# Shaping a nanobody interface against ChaB

A tryptophan on a helix of the archaeal cation transport regulator ChaB offers a binder a broad aromatic surface. A phenylalanine lies one helical turn away, and polar and charged side chains border the pair. Here a nanobody (VHH) is varied against this site.

Target sequence: MPWNSTEDLPEDIRTNLPSKAQEIFLNAFNSAWTGPCKDKASERDPCAFQRAWDAVKNLYRQEGDNWVSKDSITACPVSYS

Starting nanobody: QVQLQESGGGLVQPGGSLRLSCAASGSISDDDLVGWYRQAPGKQREPVAISLAPGITVYAEPVKGRFTISRDNAQNKVYLQMNSLKPEDTAVYYCWLWRSSTGETSWGQGTQVTVSS

The predicted pose of the binder on its target:
Amino acid sequence: MPWNSTEDLPEDIRTNLPSKAQEIFLNAFNSAWTGPCKDKASERDPCAFQRAWDAVKNLYRQEGDNWVSKDSITACPVSYS
Amino acid sequence: QVQLQESGGGLVQPGGSLRLSCAASGSISDDDLVGWYRQAPGKQREPVAISLAPGITVYAEPVKGRFTISRDNAQNKVYLQMNSLKPEDTAVYYCWLWRSSTGETSWGQGTQVTVSS
């Protein structure tokens, strides 16, 4: 496994993403690394990084130098019955 | 598929610097992933630096603090600034790009870097 905890993540990931986004990155990277990317040879790292980054971008977006949850930046009202 | 061409390799003394360039045949978007791999003689190709987005970069431990990847989307280029070079950095260096819009990966042909006194 490439990393055991979010404390082992690369520095730019740890300093630029909120802690929940770091967990998403870690879990998606490790899952991709051991699953769909395991037989990619020299493309294994790009494959795993791409999948982890896509997982983060599904829930977070960049605002300037910060990454924020799409839920916290969405102006749309939440509907409850 | 994007074609990639590396340049800037050569022979340099230990402690020296080199700047590698990678020219892409098409546009590079902020959503694209770009990076550098290297392969030393008799070894497997290994990651050196990966840029996930402008300002978000992952470096392999042996090069951390010495190498800097950067993008120039206006010129469709990716760079690797290599400082404080060591004989261990001797390898063929490959540029790669993952195209976000198509999911395709492209690799360059490689450029030789030799660090020797």

Every structure and binding outcome below is computed rather than measured by experiment. Residues are numbered sequentially along each chain, not by an antibody convention. Substitutions are always in the binder, and each variant is compared with the baseline, the best design so far.

## 1. I56A/T57N

In the binder's CDR2, I56 rests against target N16, W53 and W67, while T57 makes a backbone hydrogen bond to target D12. Replacing them with alanine and asparagine is strongly disfavored by the calculation. No reliable binding arrangement emerges. Lost hydrophobic bulk beside the tryptophans is a plausible cause, although the two substitutions are not separated.

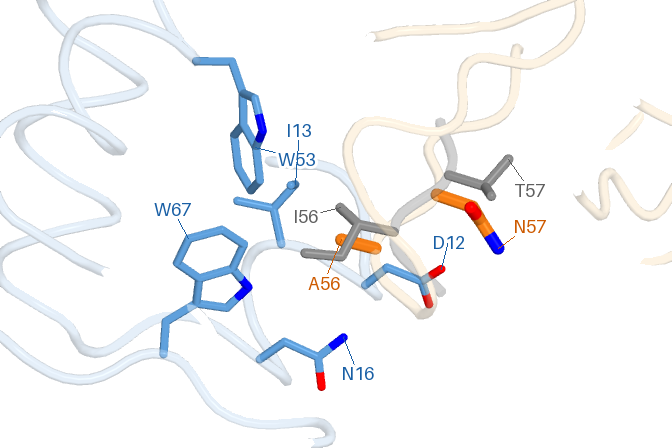
I56A/T57N near target D12, N16, W53 and W67, with old side chains in gray, new ones in orange and target residues in blue. Here and below, any dashes link polar atoms that lie close in one sampled model; the description keeps to bonds found in a majority of the models.

## 2. L52A

This substitution shortens CDR2 residue L52, which touches target F25, F49 and W53. The variant is predicted to bind worse. Alanine keeps the contacts with target F49 and W53, including a backbone hydrogen bond to the latter, but no longer reaches F25. Leucine probably fills this aromatic hollow better, and contacts gained elsewhere do not compensate.

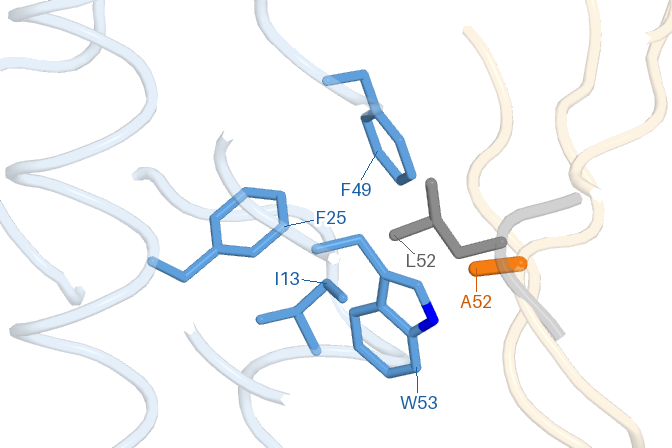
L52A among target F25, F49 and W53.

## 3. G55K/I56P

Lysine replaces G55, which only grazes target D12 and N16, and proline replaces I56 against target N16, W53 and W67. Predicted binding is much worse, and the nanobody cannot be placed with confidence. Exchanging a flexible glycine and introducing a rigid proline could each distort CDR2.

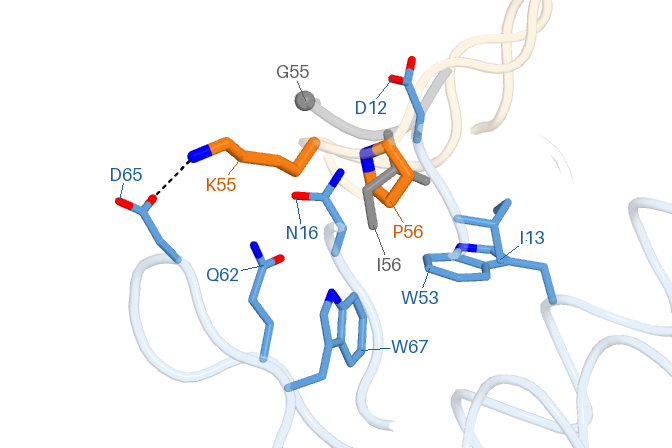
G55K/I56P with target D12, N16, W53 and W67.

## 4. L33F/V58M

CDR1 residue L33 lies against target F49 and Q50, and CDR2 residue V58 against target P10 and F49. Enlarging them to phenylalanine and methionine is predicted to destabilize the complex greatly. The resulting model is too uncertain to show contacts, but crowding around target F49 is one possibility.

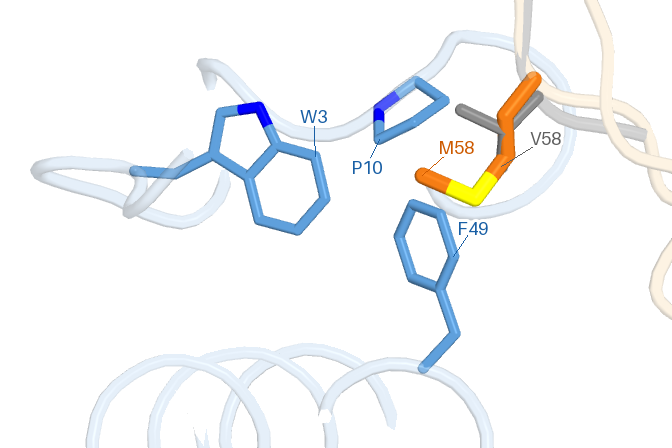
V58M beside target W3, P10 and F49.

## 5. G55D/T57N

Aspartate replaces G55, at the fringe of target D12 and N16, while asparagine replaces T57, a backbone partner of target D12. The calculation finds little difference, so the starting design remains the baseline. Binder D55 gains a hydrogen bond to target Q62, and N57 preserves the backbone bond. Packing lost elsewhere, at target F49 and S42, may offset the gain.

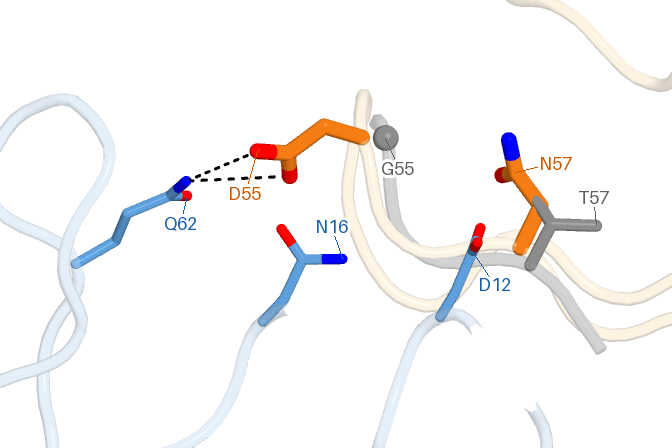
G55D/T57N with target D12, N16 and Q62.

## 6. L33Y/I56G

This variant puts tyrosine where L33 meets target F49 and Q50, and removes the I56 side chain from target N16, W53 and W67. It is heavily disfavored by the calculation and has no dependable pose. Added bulk in CDR1, a gap in CDR2, or both could be responsible.

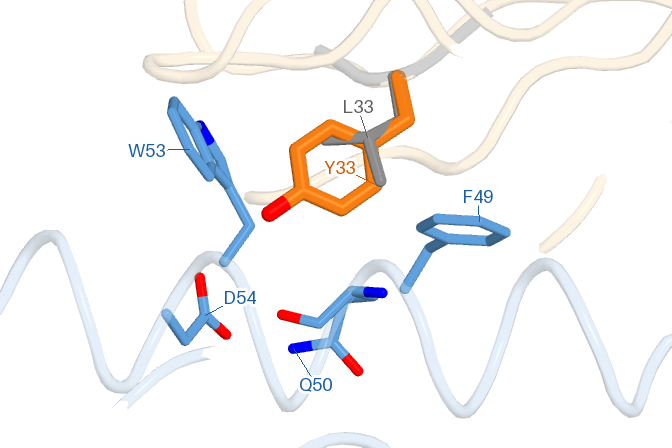
L33Y laid onto the earlier design's pose, near target F49, Q50, W53 and D54.

## 7. A53Y/T57N

CDR2 residue A53, which scarcely reaches target W53, becomes tyrosine. T57, with its backbone bond to target D12, becomes asparagine. The pair is predicted to bind better, and both substitutions enter the baseline.

Binder Y53 now packs against target W53 and W67, while N57 retains the backbone bond. Binder I50 also gains contact with target P46. A broad ring can cover tryptophan surface that a methyl group leaves exposed, which may explain the improvement, although A53Y is not tested alone.

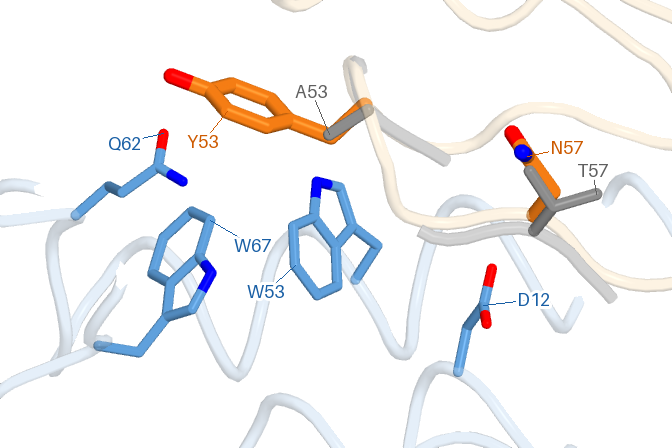
A53Y/T57N with target D12, W53, Q62 and W67.

## 8. L52D/I56T

Polar residues replace L52, which contacts target F25, F49 and W53, and I56, which now contacts target N16 and W53. A large destabilization is predicted, with no trustworthy pose. Burying aspartate among aromatic rings is probably costly, because its charge loses water without finding a partner. The smaller threonine may add to the penalty.

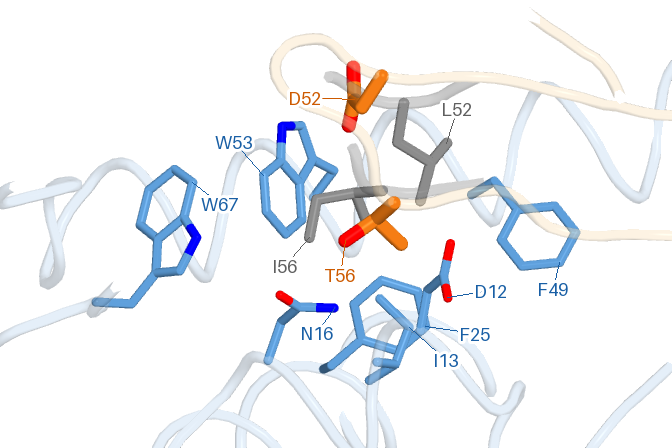
L52D/I56T laid onto the earlier design's pose, near target N16, F25, F49 and W53.

## 9. I50E/W98R

CDR2 residue I50 touches target P46 and F49, and CDR3 residue W98 touches target Q50. With glutamate and arginine in their places, the nanobody is predicted to bind worse. Binder R98 packs against target P46, C47 and Q50 and hydrogen bonds to Q50, but binder E50 sits close to target D45. Repulsion between these acids may outweigh the new contacts.

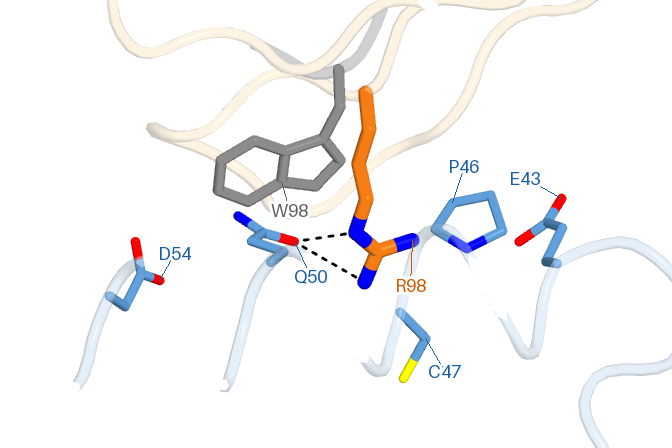
W98R beside target P46, C47 and Q50.

## 10. L33R

Arginine replaces L33, which in the baseline packs only against target Q50. The calculation strongly favors this substitution, and it joins A53Y/T57N in the baseline.

Binder R33 keeps that packing, adds a hydrogen bond to target Q50 and forms a salt bridge with target D54. The framework contacts also shift, with binder Y37 moving from target S42 and P46 to E43. Arginine seems well matched to this helix: its aliphatic stem can lie along the glutamine while its charged tip reaches the aspartate one turn away.

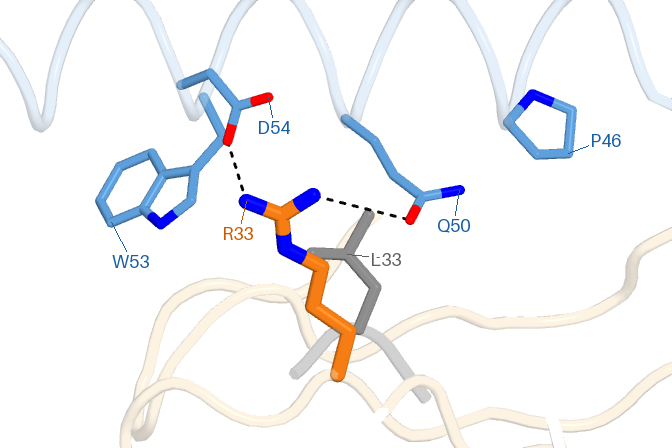
L33R with target P46, Q50, W53 and D54.

## 11. V58A

V58, which spans target P10 and F49, is trimmed to alanine. Much worse binding is predicted. Alanine still touches target F49 but loses P10, and binder I50 leaves target P46. New hydrogen bonds to target Q62 and D12 do not make up the difference, suggesting that valine's nonpolar fit matters more.

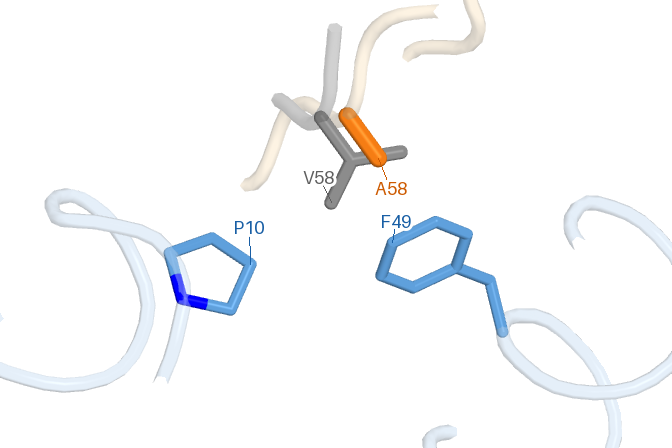
V58A beside target P10 and F49.

## 12. D31G/Y53F

Glycine replaces CDR1 residue D31, the salt bridge partner of target K57, and phenylalanine replaces binder Y53 against target W53 and W67. Together they are predicted to destabilize the complex severely, and no convincing pose is found. Loss of the charge pair is a plausible cause, but a looser loop or the missing hydroxyl could also matter.

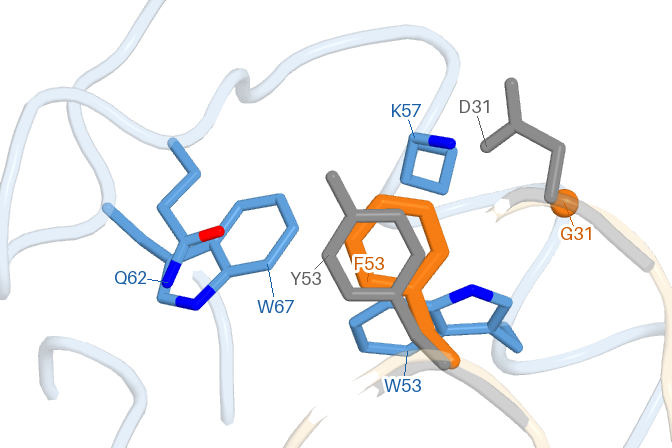
D31G/Y53F laid onto the earlier design's pose, near target W53, K57 and W67.

## 13. Y53I/I56L

Binder Y53, against target W53 and W67, becomes isoleucine, and I56, against target N16 and W53, becomes leucine. The variant is strongly disfavored by the calculation, and its placement is uncertain. Both new residues are hydrophobic, so side-chain shape probably matters at one or both positions.

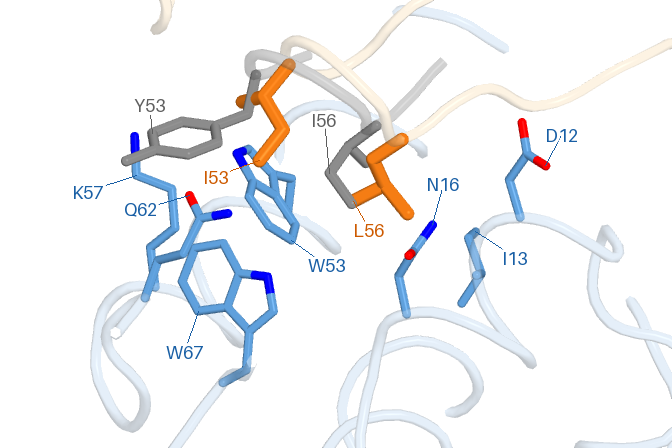
Y53I/I56L with target N16, W53 and W67.

## 14. I56T/W96L

Threonine replaces I56 at target N16 and W53, while leucine replaces CDR3 residue W96, now against target Q50. This combination is predicted to bind far worse and yields no reliable contacts. Each substitution removes nonpolar surface, and either could account for the result.

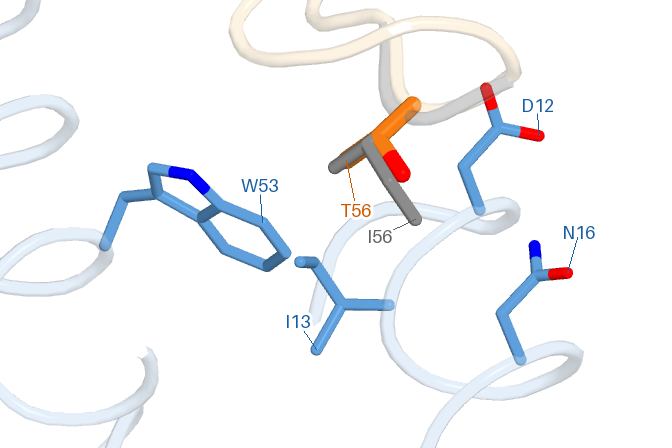
I56T laid onto the earlier design's pose, near target D12, I13, N16 and W53.

## 15. G55E/N57Y

G55, which brushes target D12 and N16, becomes glutamate, and N57, with its backbone bond to target D12, becomes tyrosine. The calculation disfavors the pair by a wide margin. With no settled pose, contacts cannot explain the outcome.

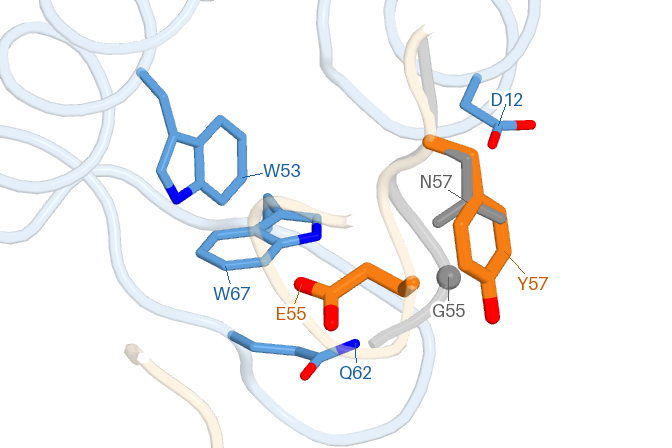
G55E/N57Y laid onto the earlier design's pose, near target D12, W53, Q62 and W67.

## 16. L52W/G55Y

Large aromatic residues replace L52, now against target F49, Q50 and W53, and G55, at the edge of target D12 and N16. Predicted binding falls sharply, and no credible arrangement is found. The rings may be too bulky for CDR2 to seat against the target helix.

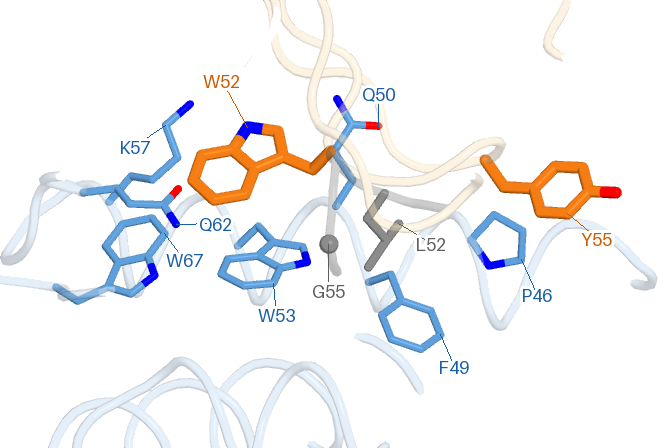
L52W/G55Y with target F49, Q50, W53, Q62 and W67.

## 17. G55E

Glutamate alone replaces G55, which hardly touches target D12 and N16. The substitution is predicted to destabilize the complex greatly, leaving no reliable pose. It could therefore suffice to explain variant 15.

Glycine may permit a backbone turn that most residues adopt poorly. Aspartate often tolerates such turns better than glutamate, which would fit variant 5, although that variant has a different baseline.

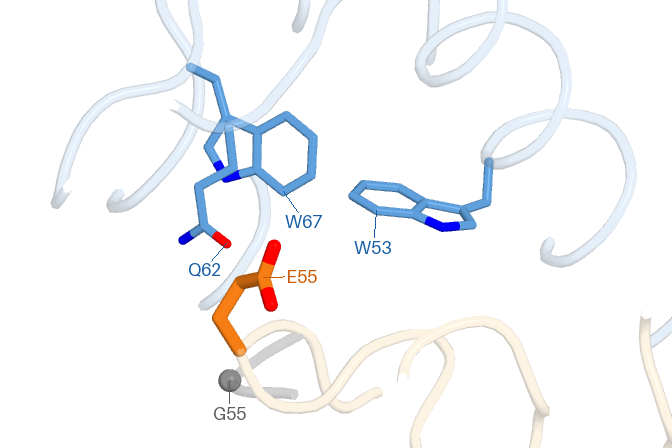
G55E laid onto the earlier design's pose, near target W53, Q62 and W67.

## 18. I50V/V58Y

I50, against target P46, shrinks to valine, while V58, against target P10 and F49, grows to tyrosine. The variant is predicted to bind much worse. Binder V50 has no steady target contact, and Y58 touches target D45, P46 and F49 but not P10. Variant 11 also loses the contact with target P10, which hints at its importance, though neither substitution is isolated here.

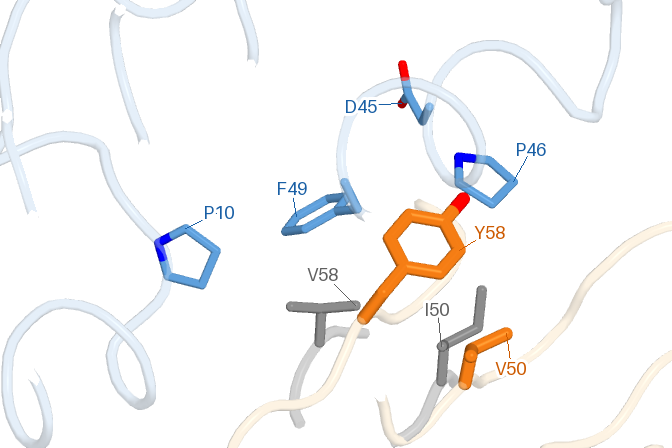
I50V/V58Y with target P10, D45, P46 and F49.

## 19. I50L/Y53H

Leucine replaces I50 at target P46, and histidine replaces binder Y53 at target W53 and W67. Predicted binding is essentially unchanged, and the baseline is retained. Both new residues preserve the packing, and H53 adds a hydrogen bond to target Q62. A similarly sized aliphatic residue and another flat ring appear to be adequate replacements.

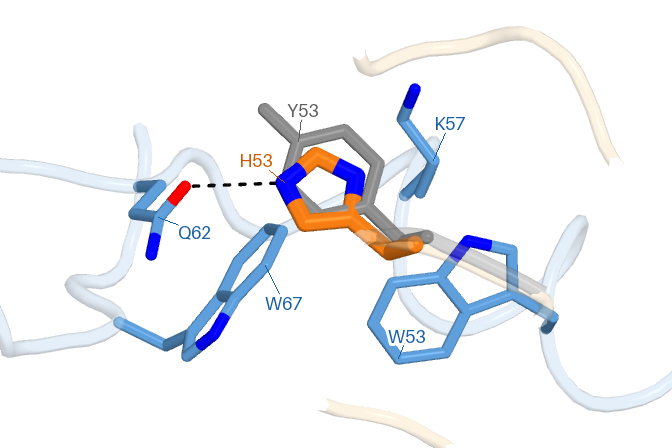
Y53H beside target W53, Q62 and W67.

## The final design

The best design carries L33R/A53Y/T57N. It is predicted to bind far better than the starting nanobody, and its interface is modelled with confidence.

Final sequence: QVQLQESGGGLVQPGGSLRLSCAASGSISDDDRVGWYRQAPGKQREPVAISLYPGINVYAEPVKGRFTISRDNAQNKVYLQMNSLKPEDTAVYYCWLWRSSTGETSWGQGTQVTVSS

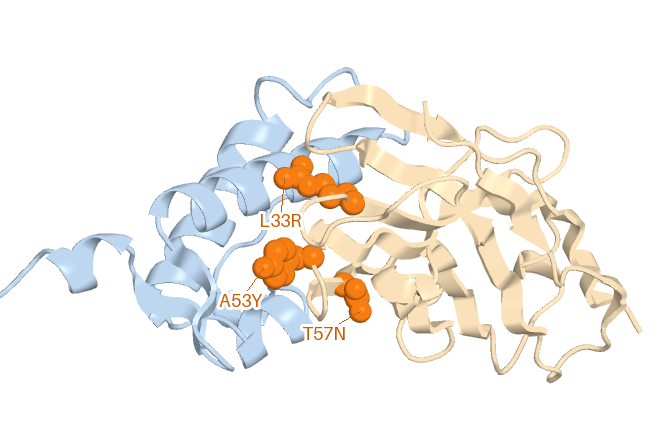
The whole final complex, with the target in pale blue, the binder in pale orange and the L33R/A53Y/T57N side chains as orange spheres.

## What ChaB wants from a binder

The predictions favor a closely fitted nonpolar center with complementary charges at its edge. The clearest single gain is arginine at binder position 33, facing target Q50 and D54. Nearby, binder D31 pairs with target K57.

CDR2 supplies the center. The calculation prefers leucine at 52 against the target's aromatic residues and valine at 58 across target P10 and F49, with alanine disfavored at either position. Paired substitutions suggest a flat ring at binder position 53 for target W53 and W67, isoleucine or leucine at 50 for target P46, and isoleucine at 56 for target N16 and W53. Binder position 57 keeps its backbone bond to target D12 with either threonine or asparagine.

The predictions argue against glutamate at binder position 55, where glycine is the safest choice. Less directly, they discourage acids at binder positions 50 and 52, larger side chains at 52 and 58, and aromatic rings at 33.